# Fitting a minibinder to a DUF4304 protein

The surface our binder covers, on a DUF4304 domain-containing protein from Pontibacillus, is a stretch of strands bearing aromatic and aliphatic side chains, bordered by loops and helices rich in charge. Every structure and binding outcome here comes from computation, and none from an experiment.

Target: MVNKQIVKEKTIAMMEKELDALLKAKGFSRRKNSTKYLRNFKESSQGVELTTIINPKYQSHAEAHLYPWIKIEVPNVNKIALNMVGDEKLLANKPDITLRQPLETLIPKSYQKRLFFYEDEGYLQIGEKLKFYMINWVFNFLDEVSTAKGIVKSYENKDARPLKSDQWIIYVTASYISLDEYDKAKKVLEDNFSSIGKQKRYREAFNYLDKLKKNNY

Starting binder, 64 residues: MKKKKSKYISLAIFAYAYFGDPDDEGFQDAANKIAPLTEKELDKILAKLRREFSDEFIDWLLDN

Each trial alters the parent sequence, the best design so far. Changed residues are the binder's, and the partners they touch are the target's.

## Trial 1

Problem: Should we prioritize leucine in place of Ala17 and tyrosine in place of Phe53? Ala17, in helix 1, meets Tyr67 and Trp69, and its backbone hydrogen-bonds to Arg100. Phe53, in a loop, rests on Leu163 and Ser165.

Solution: No, predicted binding falls sharply. Tyr53 keeps its partners, but Leu17 retains only Trp69, perhaps being too bulky.

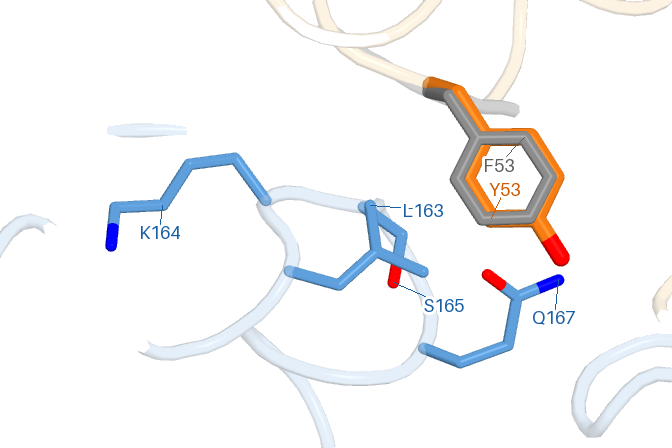
Tyrosine in place of Phe53 near Leu163 and Ser165, with the old side chain gray, the new orange and target residues blue. Throughout, dashed lines are the polar contacts of just the one model drawn; the discussion ignores those that don't recur across predictions.

## Trial 2

Problem: Say we put asparagine in place of Gln28 and valine in place of Ala31. Both helix 2 residues touch Ile53, and Gln28 hydrogen-bonds to Ile54's backbone. Gain, loss or no change?

Solution: A predicted gain, and both changes carry forward. Asn28 keeps the bond and also nestles against Ile54, while Val31 stays on Ile53. The pair probably fits this nonpolar patch more snugly.

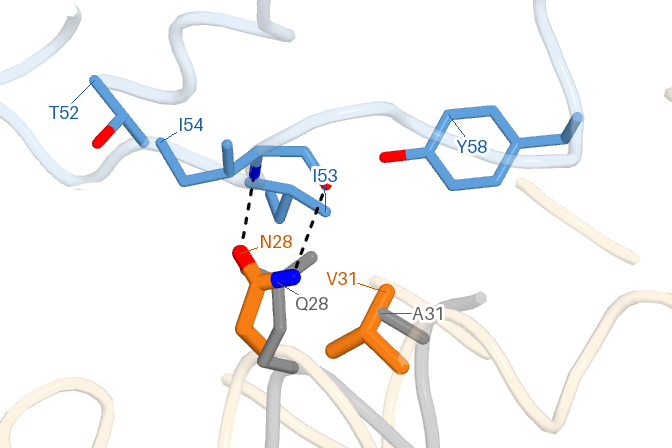
Asparagine in place of Gln28 and valine in place of Ala31, beside Ile53 and Ile54.

## Trial 3

Problem: Do leucine in place of Ala17 and tyrosine in place of Glu52 weaken the binder? Ala17 sits on Tyr67 and Trp69. Glu52, in helix 3, has a backbone bond to Asp166 and a salt bridge to Arg201.

Solution: Yes, it is predicted to be weaker. Leu17 keeps its contacts this time. Tyr52 reaches Lys89 and Gln167 without the bridge, and binder Phe14 leaves Leu163, suggesting that added bulk unsettles the fit.

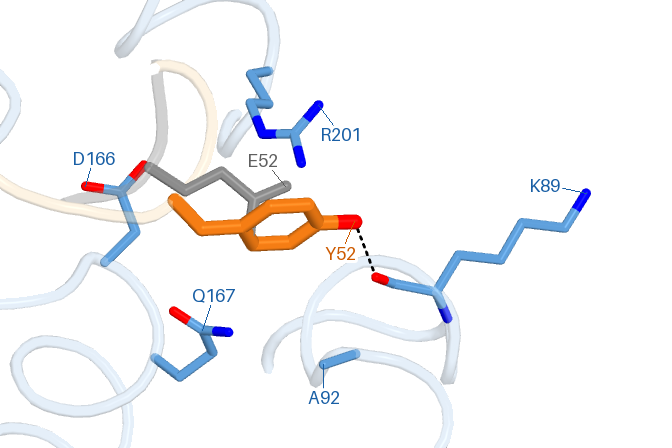
Tyrosine in place of Glu52, with Lys89, Asp166, Gln167 and Arg201.

## Trial 4

Problem: Claim: isoleucine in place of Phe19 and tyrosine in place of Phe53 improve binding. Phe19, in helix 1, touches Ala92, while Phe53 touches Leu163 and Ser165. Agree?

Solution: Disagree; predicted binding is far worse. Neither new residue can be placed reliably, so contacts offer no explanation.

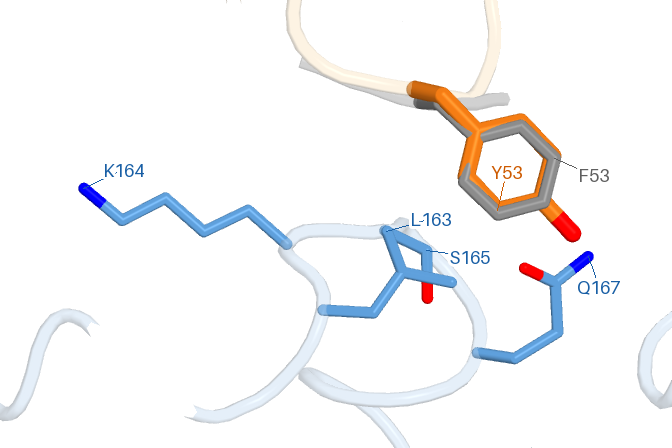
Tyrosine in place of Phe53, with Leu163 and Ser165.

## Trial 5

Problem: Is glutamate in place of Asp23, with arginine in place of Asn28, worth prioritizing? Asp23, in a loop, forms a salt bridge with Lys36, and Asn28 lies against Ile53 and Ile54.

Solution: No, expected binding drops steeply. Glu23 loses the bridge, and Arg28 leaves the isoleucines to approach target Lys4, a like charge. Both sites may need shorter side chains.

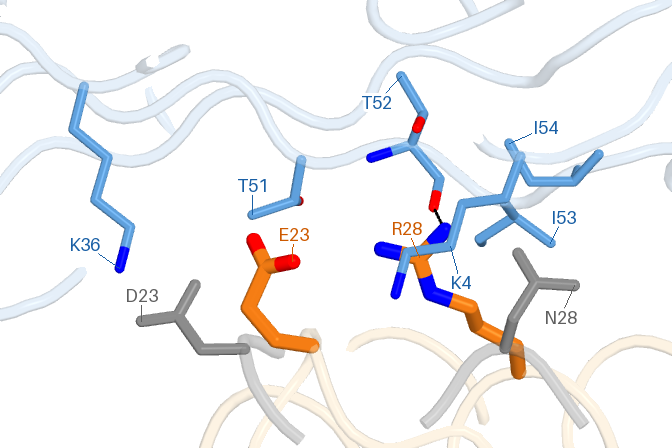
Glutamate in place of Asp23 and arginine in place of Asn28, with Lys4, Lys36 and Ile54.

## Trial 6

Problem: Suppose we use glutamate in place of Ser6 and tryptophan in place of Tyr18, both in helix 1. Ser6 grazes Arg114. Tyr18 touches Trp69 and hydrogen-bonds to Gln167 and, through its backbone, Lys94. Gain or loss?

Solution: A modelled loss. Glu6 still only grazes Arg114. Trp18 gives up Trp69 and the Gln167 bond, and seems to displace binder Phe19 from Ala92.

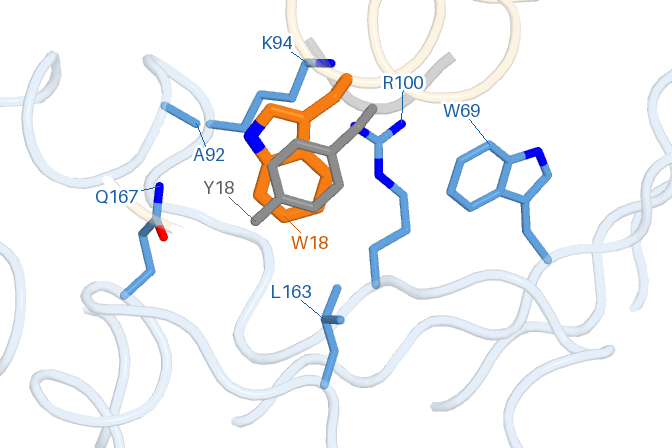
Tryptophan in place of Tyr18, with Trp69, Ala92 and Gln167.

## Trial 7

Problem: Is the binder weaker with glutamate in place of Phe19 and methionine in place of Phe57? Phe19 covers Ala92, and Phe57, in helix 4, covers Leu163.

Solution: Yes, much weaker in the prediction. Met57 holds Leu163, but Glu19 hardly reaches Ala92, and binder Tyr18 loses Trp69 and Lys94. Trading a ring for a charge may loosen helix 1.

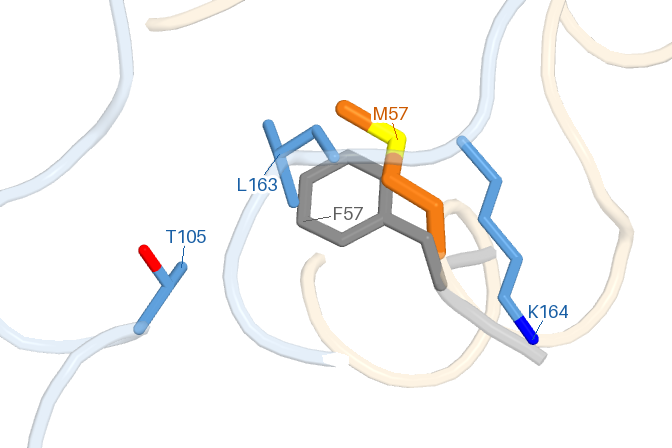
Methionine in place of Phe57, beside Leu163.

## Trial 8

Problem: Claim: aspartate in place of Pro36 and arginine in place of Asn64 make a better binder. Pro36, in helix 2, has no lasting partner, and the terminal Asn64 brushes Glu104, Gln112 and Arg114. Agree?

Solution: Agree; predicted binding improves, and both changes stay. Arg64 forms a salt bridge with Glu104, bonds to Gln112's backbone and touches Lys113. Asp36 finds no partner, though removing proline may steady the helix.

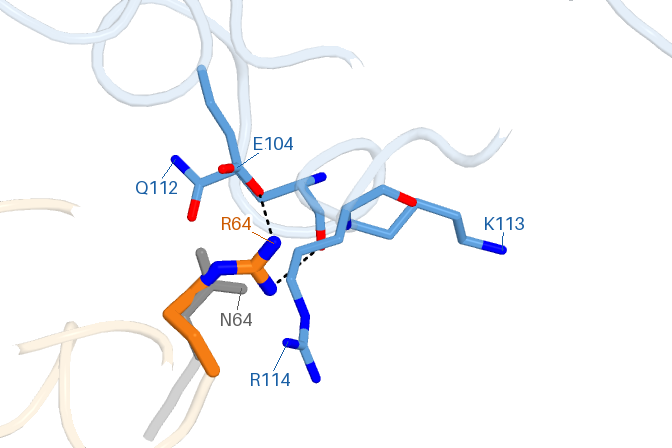
Arginine in place of Asn64, with Glu104, Gln112 and Lys113.

## Trial 9

Problem: Should we favor lysine in place of Glu52 and tyrosine in place of Phe53? Glu52 bonds to Asp166's backbone, now with their negative charges close. Phe53 lies on Leu163 and Ser165.

Solution: No, computed binding falls heavily. The backbone bond and ring contacts survive, but binder Ala17 loses Arg100 and binder Tyr18 loses Trp69. Any benefit from relieving repulsion is apparently outweighed.

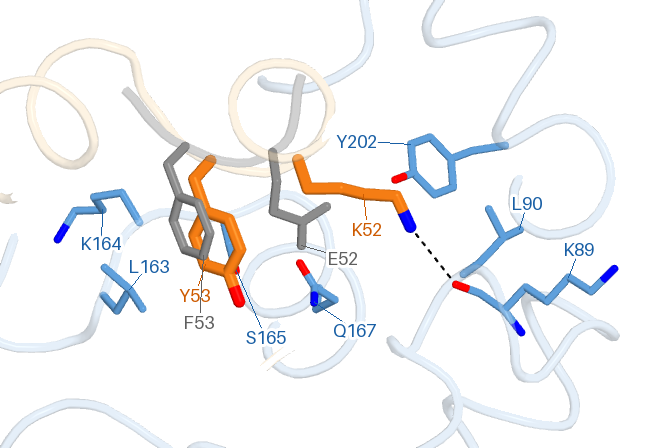
Lysine in place of Glu52 and tyrosine in place of Phe53, with Leu163, Ser165 and Gln167.

## Trial 10

Problem: Say we introduce serine in place of Lys2, alanine in place of Leu11, tyrosine in place of Ala15 and glutamine in place of Glu52. Only Glu52 has a steady partner, Asp166. Gain, loss or neither?

Solution: No real change is predicted, so the parent sequence stands. Gln52 keeps the backbone bond and adds a hydrogen bond to Gln167, while the others stay off the target. Position 52 seems not to need its charge.

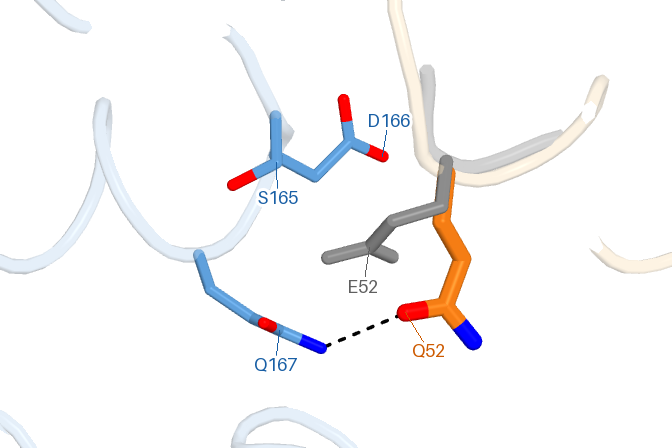
Glutamine in place of Glu52, with Asp166 and Gln167.

## Trial 11

Problem: Do serine in place of Tyr18 and glutamate in place of Arg64 weaken binding? Tyr18 engages Trp69, Lys94 and Gln167, and Arg64 pairs with Glu104.

Solution: Yes, greatly, as modelled. Ser18 makes only glancing contact, and Glu64 pairs with Arg114 instead. That bridge apparently cannot replace the lost ring and original pairing.

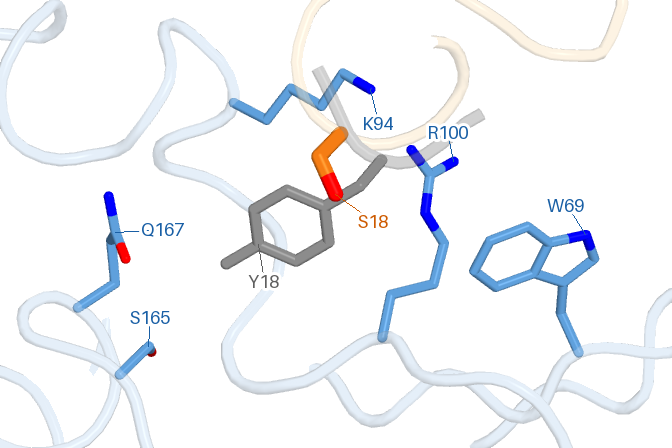
Serine in place of Tyr18, with Trp69, Lys94 and Gln167.

## Trial 12

Problem: Claim: tyrosine in place of Ile9 and arginine in place of Phe19 beat the parent sequence. Ile9, in helix 1, touches Tyr58, and Phe19 now just skims Lys94. Agree?

Solution: Disagree; expected binding is much worse. Tyr9 adds Lys57, but binder Tyr18 and Gly20 lose their backbone bonds to Lys94. Arg19 may be unwelcome beside that positive charge.

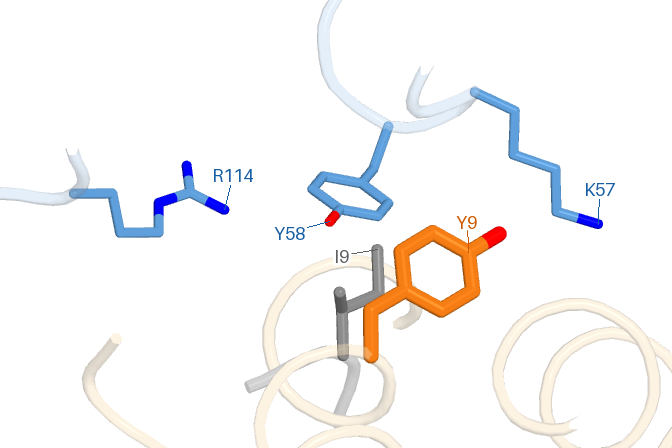
Tyrosine in place of Ile9, with Lys57 and Tyr58.

## Trial 13

Problem: Would you prioritize leucine in place of Tyr8, tyrosine in place of Phe19, and valine in place of both Ala35 and Glu52? Tyr8 and Ala35 lack steady partners, Phe19 skims Lys94, and Glu52 adjoins Asp166.

Solution: Yes, predicted binding rises, and all four carry forward. Leu8 stays off the target, Tyr19 settles on Ala92, and Val35 extends helix 2's contact with Lys57 and Tyr58. Val52 keeps its backbone bond and rests on Asp166 without repulsion. Better packing is plausible, though no single change can take credit.

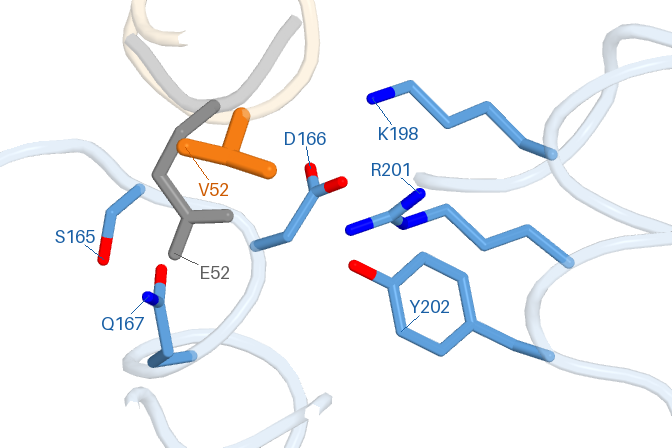
Valine in place of Glu52, with Asp166 and Arg201.

## Trial 14

Problem: Suppose we put tyrosine in place of Phe53, which touches Leu163 and Ser165, and threonine in place of Arg64, which pairs with Glu104. Gain or loss?

Solution: A large predicted loss. Thr64 exchanges the salt bridge for a backbone bond to Arg114. Tyr53 keeps its partners, yet every variant carrying it so far fares badly. Its hydroxyl may fit poorly, but it is never tested alone.

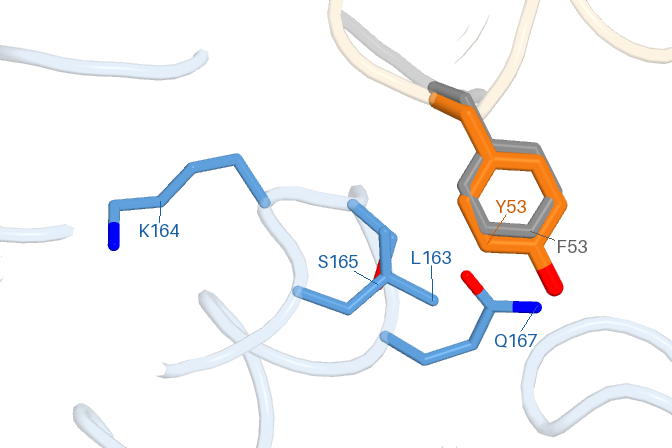
Tyrosine in place of Phe53, with Leu163, Lys164 and Ser165.

## Trial 15

Problem: Do lysine in place of Phe14 and isoleucine in place of Phe53 make a weaker binder? Phe14, in helix 1, lies among Trp69, Pro102 and Leu163, which Phe53 also touches.

Solution: Yes, far weaker by prediction. Lys14 scarcely meets the target, and Ile53 has no lasting contact. This nonpolar patch probably wants broad rings and no buried charge.

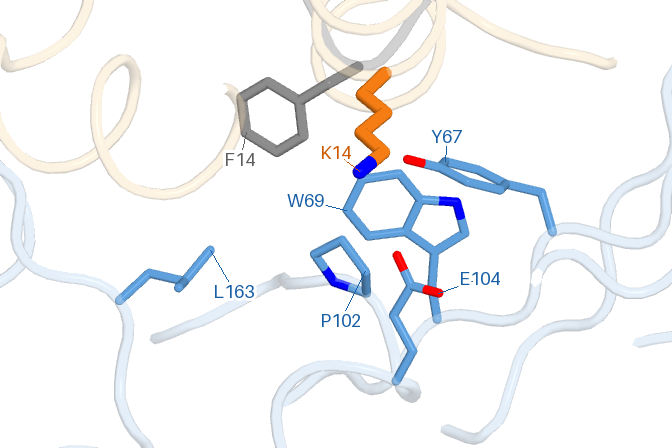
Lysine in place of Phe14, with Trp69, Pro102 and Leu163.

## Trial 16

Problem: Claim: serine in place of Phe27 and tyrosine in place of Asn32 improve binding. In helix 2, Phe27 touches Thr51, and Asn32 hydrogen-bonds to the backbones of Ile54, Asn55 and Lys57. Agree?

Solution: Disagree; computed binding is far worse. Ser27 loses contact, and Tyr32 merely leans on Lys57. A ring seems unable to replace the small amide's hydrogen bonds.

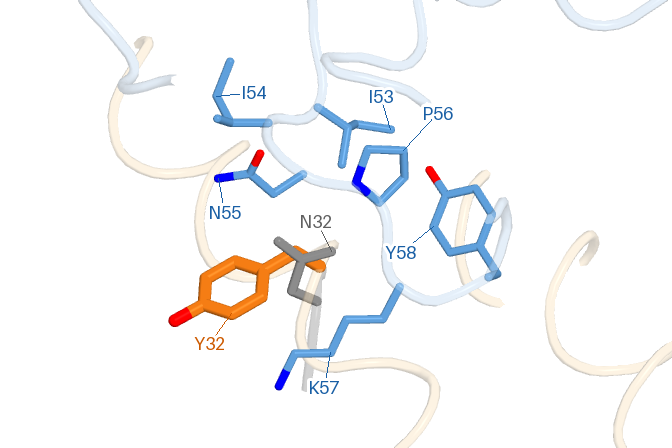
Tyrosine in place of Asn32, with Ile54, Asn55 and Lys57.

## What the target wants

The best design combines the changes from trials 2, 8 and 13. It is predicted to bind far better than the start, with a confidently modelled interface.

Final binder: MKKKKSKLISLAIFAYAYYGDPDDEGFNDAVNKIVDLTEKELDKILAKLRRVFSDEFIDWLLDR

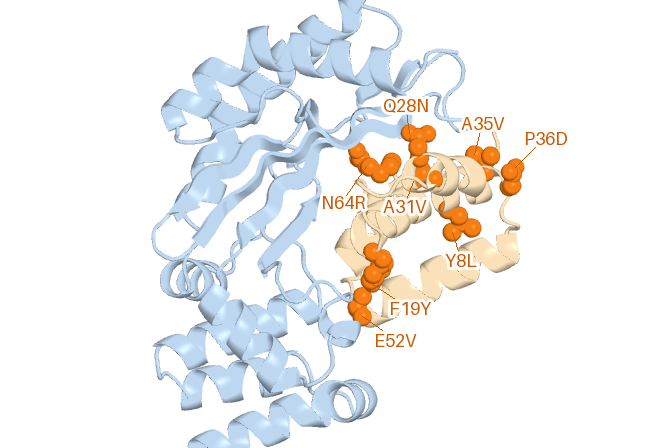
The final complex, target pale blue and binder pale orange, with side chains that differ from the start as orange spheres.

Since changes come in groups, each preference is an inference. In helix 1, the predictions favor binder Phe14, a small Ala17 and Tyr18 around target Trp69, with an aromatic ring at 19 near target Ala92. In helix 2, they favor Phe27 on target Thr51, and short amides at 28 and 32 with valines at 31 and 35 along target Ile53 to Tyr58.

Elsewhere they favor binder Phe53 and Phe57 on target Leu163, and a compact neutral residue at 52 beside target Asp166. Two salt bridges complete the interface, from binder Asp23 to target Lys36 and from binder Arg64 to target Glu104.

The predictions argue against charges at binder positions 14 and 19, extra bulk at 17, 28 and 32, replacing Tyr18, giving up either salt bridge, and even the modest step to tyrosine at 53.